Side-chain changes in a minibinder for a bacterial anti-sigma factor antagonist

The target was a bacterial anti-sigma factor antagonist, with this sequence: MKFKTETKNDVTVIRLEEERLDLHFASELKADLLVLAKIPQSKVLLDMAKVDYSDSSGLGAILFGIRQMRMSEGSLKLCNVRPRVLTLIKIAKLDNVIESFDDEEEALESFSARLD

The starting design was a minibinder of 63 residues: SNIEENIRALGEIAGQADFIVDKYLLLSMIASSEEDEERARKLVLEQVEELERMIEDFIERNQ

Backbone model:
């Protein structure tokens, strides 16, 4: 199974189970995120702990998910982003638009803060 | 094989094109000023220039 889904504190946690977030996996991720975006105000957390590699397709899927969730007044955040993927995010100058956390617990708490 | 490498390279080109669209759509949605829109355009242009390099490399390797 390419991802496992669970709910914690009204946050849908999607655990990415593949090491490579490439074109094929990215398109499947987009499909799942689109389904979740149908739920208004969805809180979605991508657990990236097993993802060692991403290409631009993978980044695109993340940006697609962020946009879809915002359109339904929800949010998408990342946690456990490994160094290679974090570097890709920074090189692509997406660190201002992709909200990521060092660990899952910190990320889960961020959905409760209600800064707006 | 050469076929496998070409398919992979074309997949990366297609992925870069999708990424460009996803990036521009998101940055345009969250832009709150003309400055934000100009920044979004410049950032996306950098990715379009990368796509150009990827296409040129593919053509050169297959001539």
């Amino acid at each position: 199974m390419k991802f496992k889904t669970e709910t914690k504190n009204d946050v849908t946690v999607i655990r990415l189970e593949e090491e490579r977030l490439d074109l094929h996996f990215a398109s499947e991720l987009k499909a799942d995120l689109l389904v979740l975006a149908k739920i208004p105000q969805s809180k979605v957390l991508l657990d990236m702990a097993k993802v060692d590699y991403s290409d631009s397709s993978g980044l695109g899927a993340i940006l697609f998910g962020i946009r879809q969730m915002r359109m339904s007044e929800g949010s998408l955040k990342l946690c456990n982003v490994r160094p290679r993927v974090l570097t890709l995010i920074k090189i692509a100058k997406l660190d201002n638009v992709i909200e990521s956390f060092d660990d899952e617990e910190e990320a889960l708490e961020s959905f409760s803060a209600r800064l707006d | 094989s050469n076929i496998e490498e070409n398919i992979r390279a074309l997949g990366e080109i297609a992925g870069q094109a999708d990424f460009i669209v996803d990036k521009y759509l998101l940055l345009s949605m969250i832009a709150s000023s003309e400055e934000d829109e100009e920044r979004a355009r410049k950032l996306v242009l950098e990715q379009v220039e990368e796509l150009e390099r990827m296409i040129e490399d593919f053509i050169e390797r297959n001539q």

The site was largely helical, with a nonpolar middle formed by target L59, L63, I66, L94 and V97, accompanied by the positively charged K30, R67, R70 and K93. The binder laid its first helix along this surface, while its second helix reached target K93. All the structures here were computed, and every effect on binding is a prediction from an interface score, with no experiment behind it. Each variant was made from, and compared with, the best design up to that point, the current lead.

The first variant, A14I+D18F+K23M, was far inferior to the starting design by the score. In the binder's first helix, A14 had lacked a steady partner, D18 had grazed target K30, and K23 had rested on target L63 and L94 while hydrogen bonding to the backbone of A92. The more hydrophobic variant could not be placed reliably on the target, and no single change could be blamed.

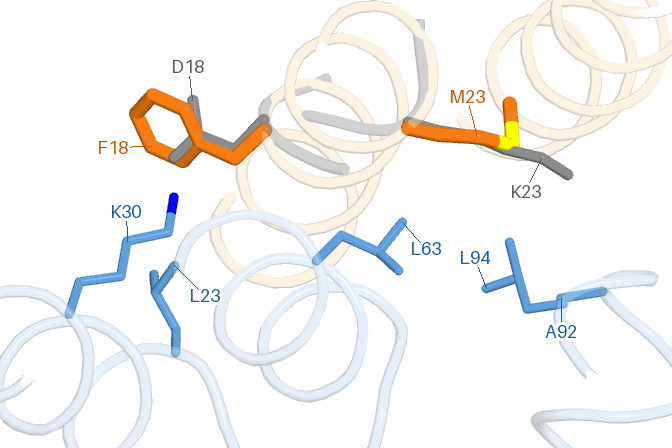
K23M and D18F overlaid on the earlier pose near target L23, K30, L63, A92 and L94, with old side chains gray, new ones orange and target residues blue. The close-ups each come from a single predicted structure, whose polar contacts are dashed; the description keeps to bonds found in a majority of the models.

L26G was also far inferior by the score. Binder L26, in the first helix, had nestled among target L63, I66, R67 and V97, and with glycine there the model found no convincing arrangement. Glycine has no side chain to fill that space and tends to loosen a helix, so both effects may have contributed.

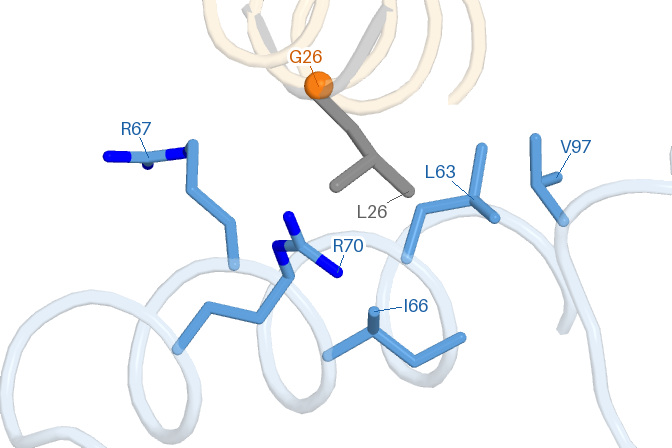
L26G on the earlier pose, with target L63, I66, R67, R70 and V97.

By the score, L27I+M29D+E46W was greatly inferior. Binder position 27 lost a faint touch on target V97, and tryptophan at 46 gave up the salt bridge to target K93. Binder M29 had lain across target R67, R70 and M71, whereas the shorter aspartate reached only R67, forming a salt bridge with it. The new charge pair apparently could not offset the combined losses.

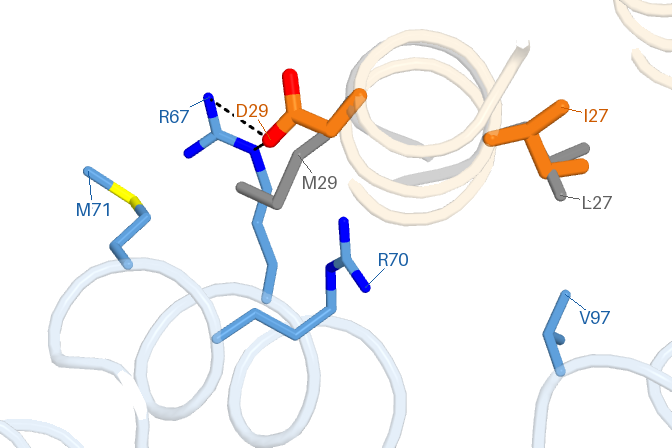
M29D and L27I beside target R67, R70, M71 and V97.

L43I, in the binder's second helix, proved inferior by the score. Leucine had leaned against target K93, while isoleucine made no lasting contact. The two have the same atoms, but isoleucine branches closer to the backbone, a shape that may have suited this helical position less well.

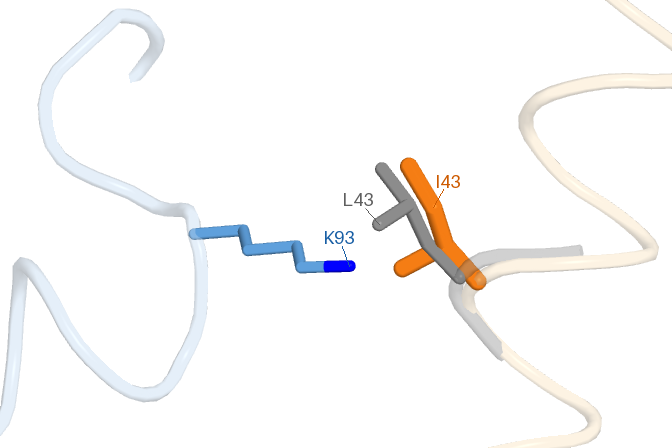
L43I next to target K93.

L43F, at the same position, was far inferior by the score. In place of leucine's contact with target K93, there was no dependable model of the complex at all. The rigid aromatic ring may have been too bulky for the available space.

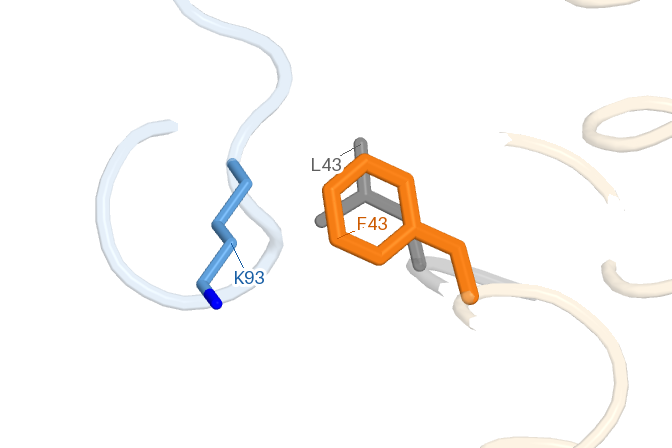
L43F next to target K93.

A14I by itself came out about level by the score. Isoleucine reached target L23, where the binder's alanine had made no steady contact, but this extra nonpolar packing brought no clear benefit. The starting design remained the current lead.

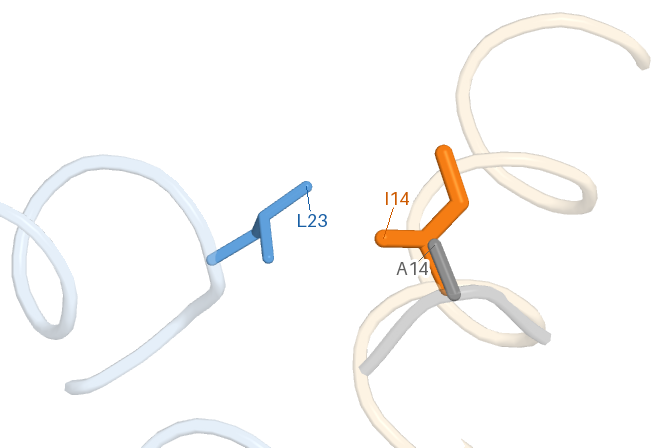
A14I and target L23.

G11H+D22H+L25Y was much inferior by the score. Along the binder's first helix, G11 had just brushed target L23, D22 had formed a salt bridge with target K30 while sitting against G60, and L25 had rested on target R67. The variant's placement was uncertain. Removing the negative charge opposite K30 was a plausible cause, though the two other, bulkier side chains could also have interfered.

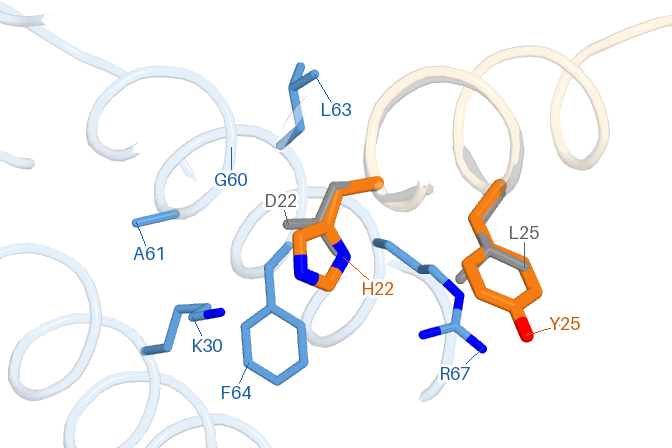
D22H and L25Y among target K30, G60, L63, F64 and R67.

G11K+A14I+L43A was superior by the score and became the current lead, carrying all three changes forward. Binder K11 and I14 both packed against target L23, where glycine and alanine had offered little, while binder A43 gave up the contact with target K93. Lysine has a long hydrocarbon stem, so it can help cover a leucine despite its charged tip. Better coverage of L23 may have helped, but A14I alone had been neutral, and the contributions of G11K and L43A were not separated.

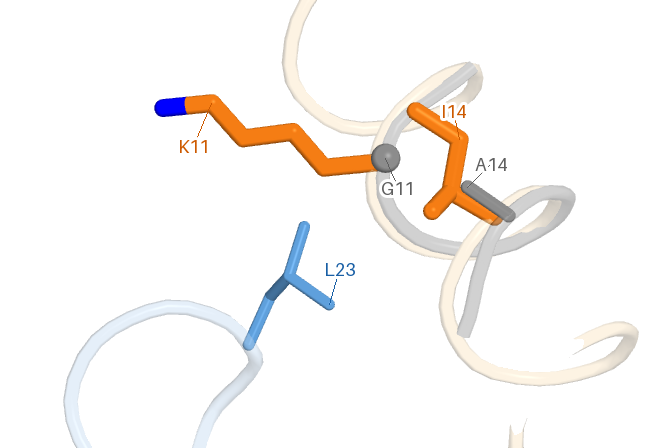
G11K and A14I around target L23.

On this new background, E12N+F19Y+L25I was far inferior by the score. Binder E12 had only skimmed target Y53 and L25 had lain against target R67, but F19 had sat centrally, among target S56, L59, L63 and L94. No trustworthy pose emerged. Tyrosine's hydroxyl might have been hard to bury in that mostly nonpolar spot, although the accompanying changes left the cause open.

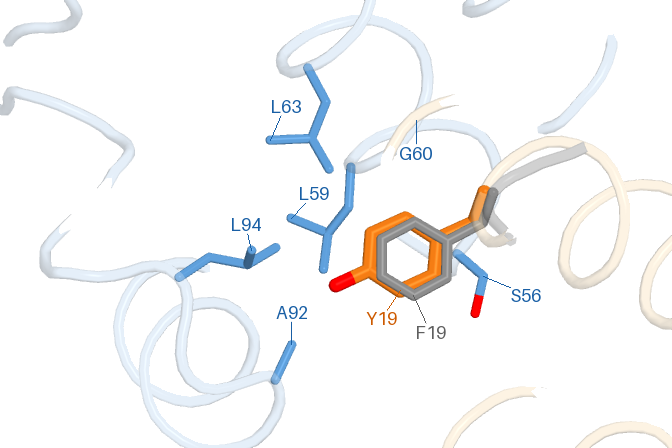
F19Y superimposed on the earlier pose, with target S56, L59, G60, L63 and L94.

The single change F19D was likewise far inferior by the score, and the binder no longer had a well-defined seat. The aromatic ring that had covered target L59, L63 and L94 was replaced by a short, charged group. Stripping water from a carboxylate is costly, and leucines offer it no partner, which probably compounded the loss of packing.

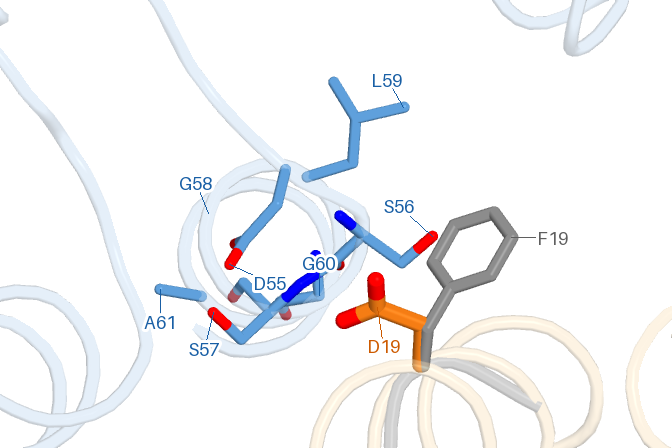
F19D on the earlier pose, alongside the target stretch from D55 to A61.

I30V, late in the binder's first helix, turned out far inferior by the score. Valine, one carbon smaller, still touched target R70 as isoleucine had, and binder K23 even regained a contact with target L94 that the current lead lacked. The contacts did not explain so large a drop.

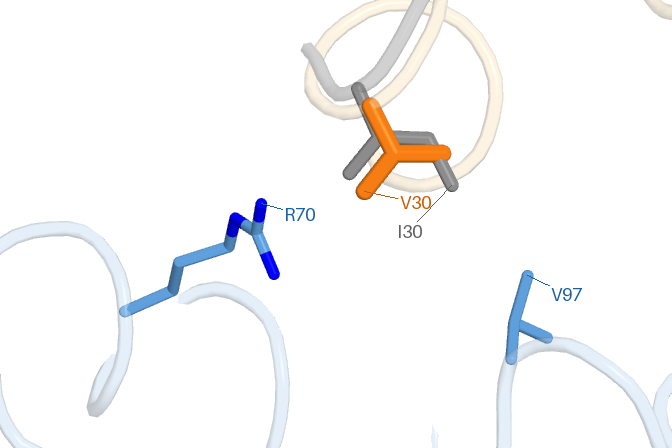
I30V near target R70 and V97.

The score rated G15D as greatly inferior. Binder G15, in the first helix, had lain just within reach of target L23, S56 and S57, and the aspartate variant could not be positioned with confidence. Glycine may have mattered by leaving room for the helix to approach the target, so its light contacts need not have meant free space.

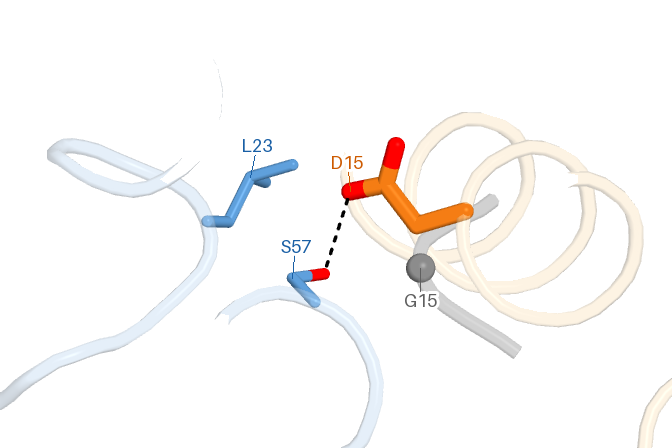
G15D with target L23 and S57.

D18F was superior by the score and joined the current lead. Binder D18 had scarcely reached target L23, whereas phenylalanine packed against it, alongside binder K11 and I14. These positions fall on successive turns of one helical face. Exchanging a carboxylate for a broad nonpolar ring probably gave the target leucine a more complete cover.

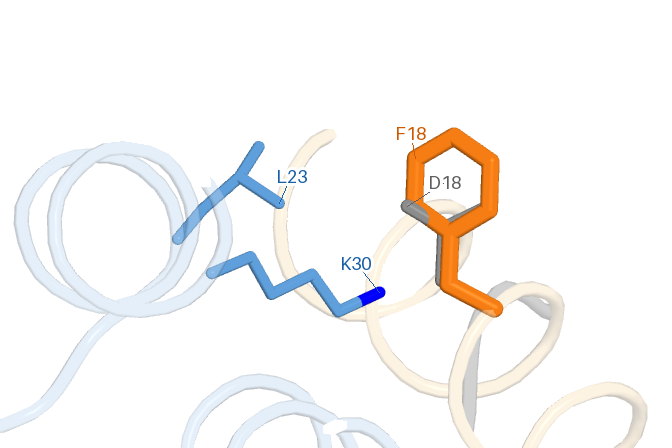
D18F beside target L23 and K30.

L25M was roughly equivalent by the score and was not kept. Methionine lay against target R67 just as the binder's leucine had. Both are nonpolar and comfortable in a helix, and either seemed able to pair with the hydrocarbon part of the arginine.

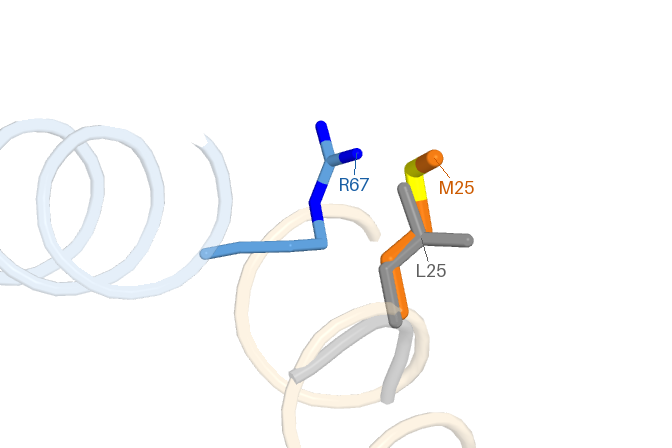
L25M against target R67.

K23P gave a variant far inferior by the score. Binder K23 had touched target L63 and hydrogen bonded to the backbone of target A92, but with proline there was no credible docking. Proline lacks the amide hydrogen that helical hydrogen bonding requires, so it probably distorted the first helix in the middle of the interface.

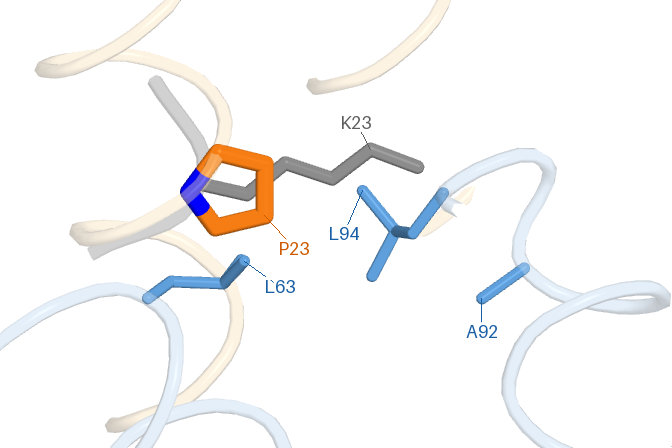
K23P laid over the earlier pose, with target L63, A92 and L94.

By the score, L26A was much inferior. Of leucine's target partners L63, I66, R67 and V97, alanine retained only L63. The loss also spread, as binder K23 left target L63 and binder I30 left target R70. Alanine favors helices, so this result, together with L26G, suggested that the position needed leucine's nonpolar bulk.

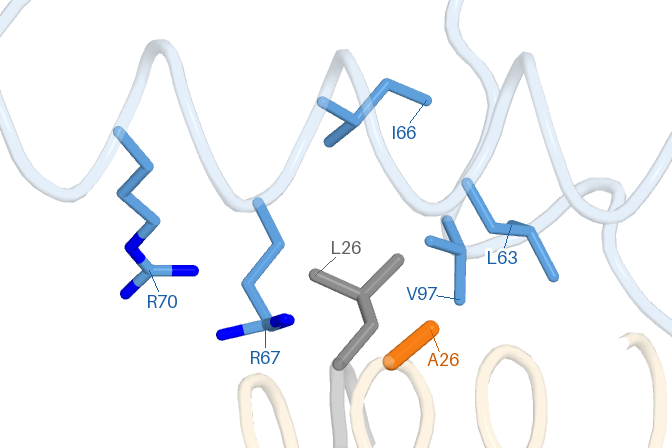
L26A among target L63, I66, R67, R70 and V97.

K23M proved superior by the score and was taken into the current lead. Methionine gave up lysine's hydrogen bond to target A92 but packed against both target L63 and L94, and binder F19 gained a contact with target G60. An uncharged, flexible chain probably suited these leucines better.

The current lead now held A14I+D18F+K23M, the very combination that had been far inferior on the starting design. The only difference was G11K+L43A, so the predicted value of these changes depended on the surrounding sequence.

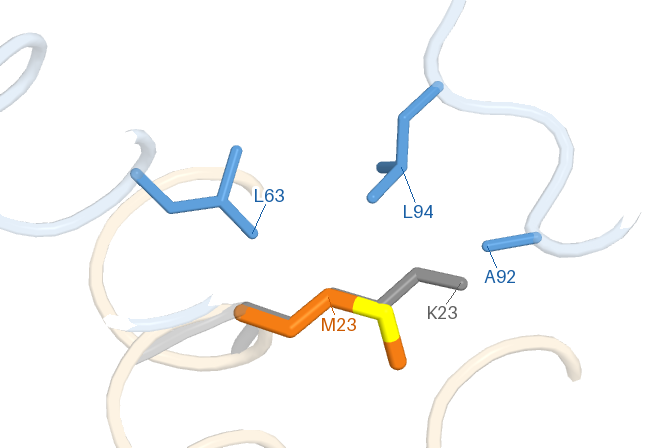
K23M with target L63, A92 and L94.

L25V was far inferior by the score. Valine still met target R67, but binder F19 lost its contact with target G60. Since methionine had been tolerated here, valine's shorter reach and branching next to the backbone may have shifted how the helix sat.

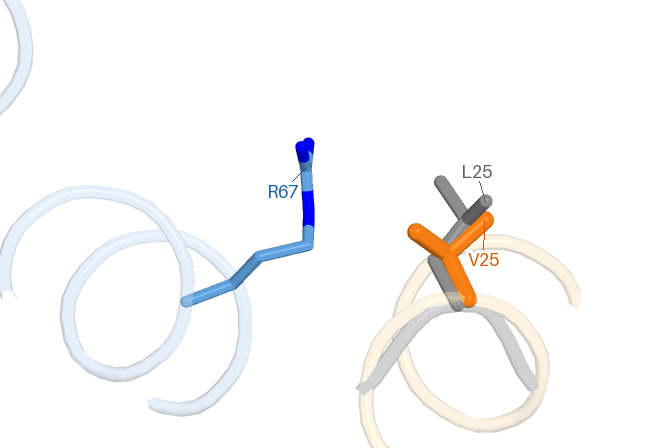
L25V against target R67.

G15P, too, was far inferior by the score. Where binder G15 had lightly met target L23, S56 and S57, proline left the complex without a reliable pose. It may have bent the helix, and like aspartate it added bulk where there seemed to be little room.

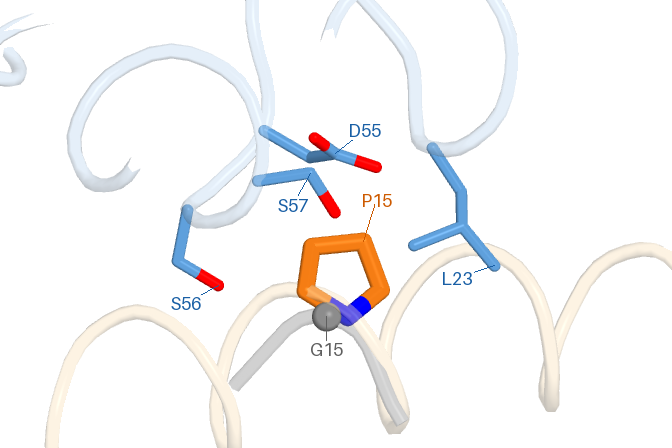
G15P overlaid on the earlier pose, near target L23, D55, S56 and S57.

The best design overall carried G11K+A14I+D18F+K23M+L43A. It was far superior to the start by the score, and its interface was predicted with confidence. Its sequence was: SNIEENIRALKEIIGQAFFIVDMYLLLSMIASSEEDEERARKAVLEQVEELERMIEDFIERNQ

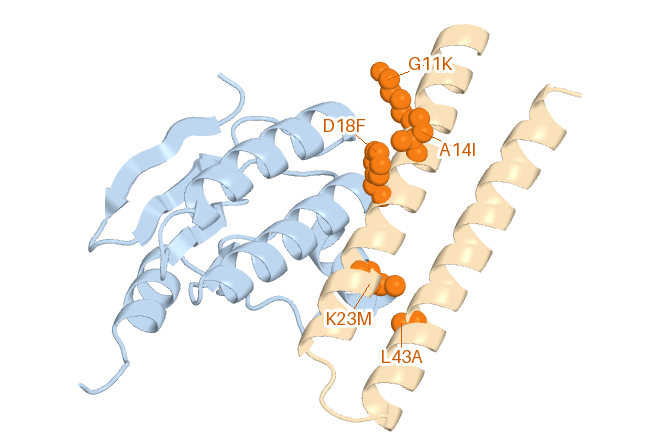
The whole final complex, with the target pale blue, the binder pale orange and the side chains that differ from the start as orange spheres.

For this target, the predictions favored a helix with a substantial nonpolar center: binder F19 and M23 against target L63 and L94, and binder L26 among target L63, I66, R67 and V97. Toward one end, they favored covering target L23 with binder K11, I14 and F18, while keeping glycine at 15. Toward the other, they favored leucine or methionine at binder 25 and isoleucine at 30, which joined binder M29 in packing along target R67 and R70.

Polar contacts completed the modelled interface, with binder Q16 hydrogen bonding to target S56, and binder D22 and E46 pairing with target K30 and K93, though none of these was tested alone. Binder E12 remained close to the like-charged target D55, a possible weak point.

The predictions disfavored charge at binder 19, smaller side chains at 26 and 30, valine at 25, aspartate at 15, proline within the contact helix, and isoleucine or phenylalanine at 43. Above all, they favored an unbroken helix with well-fitted nonpolar side chains, even opposite the target's arginines.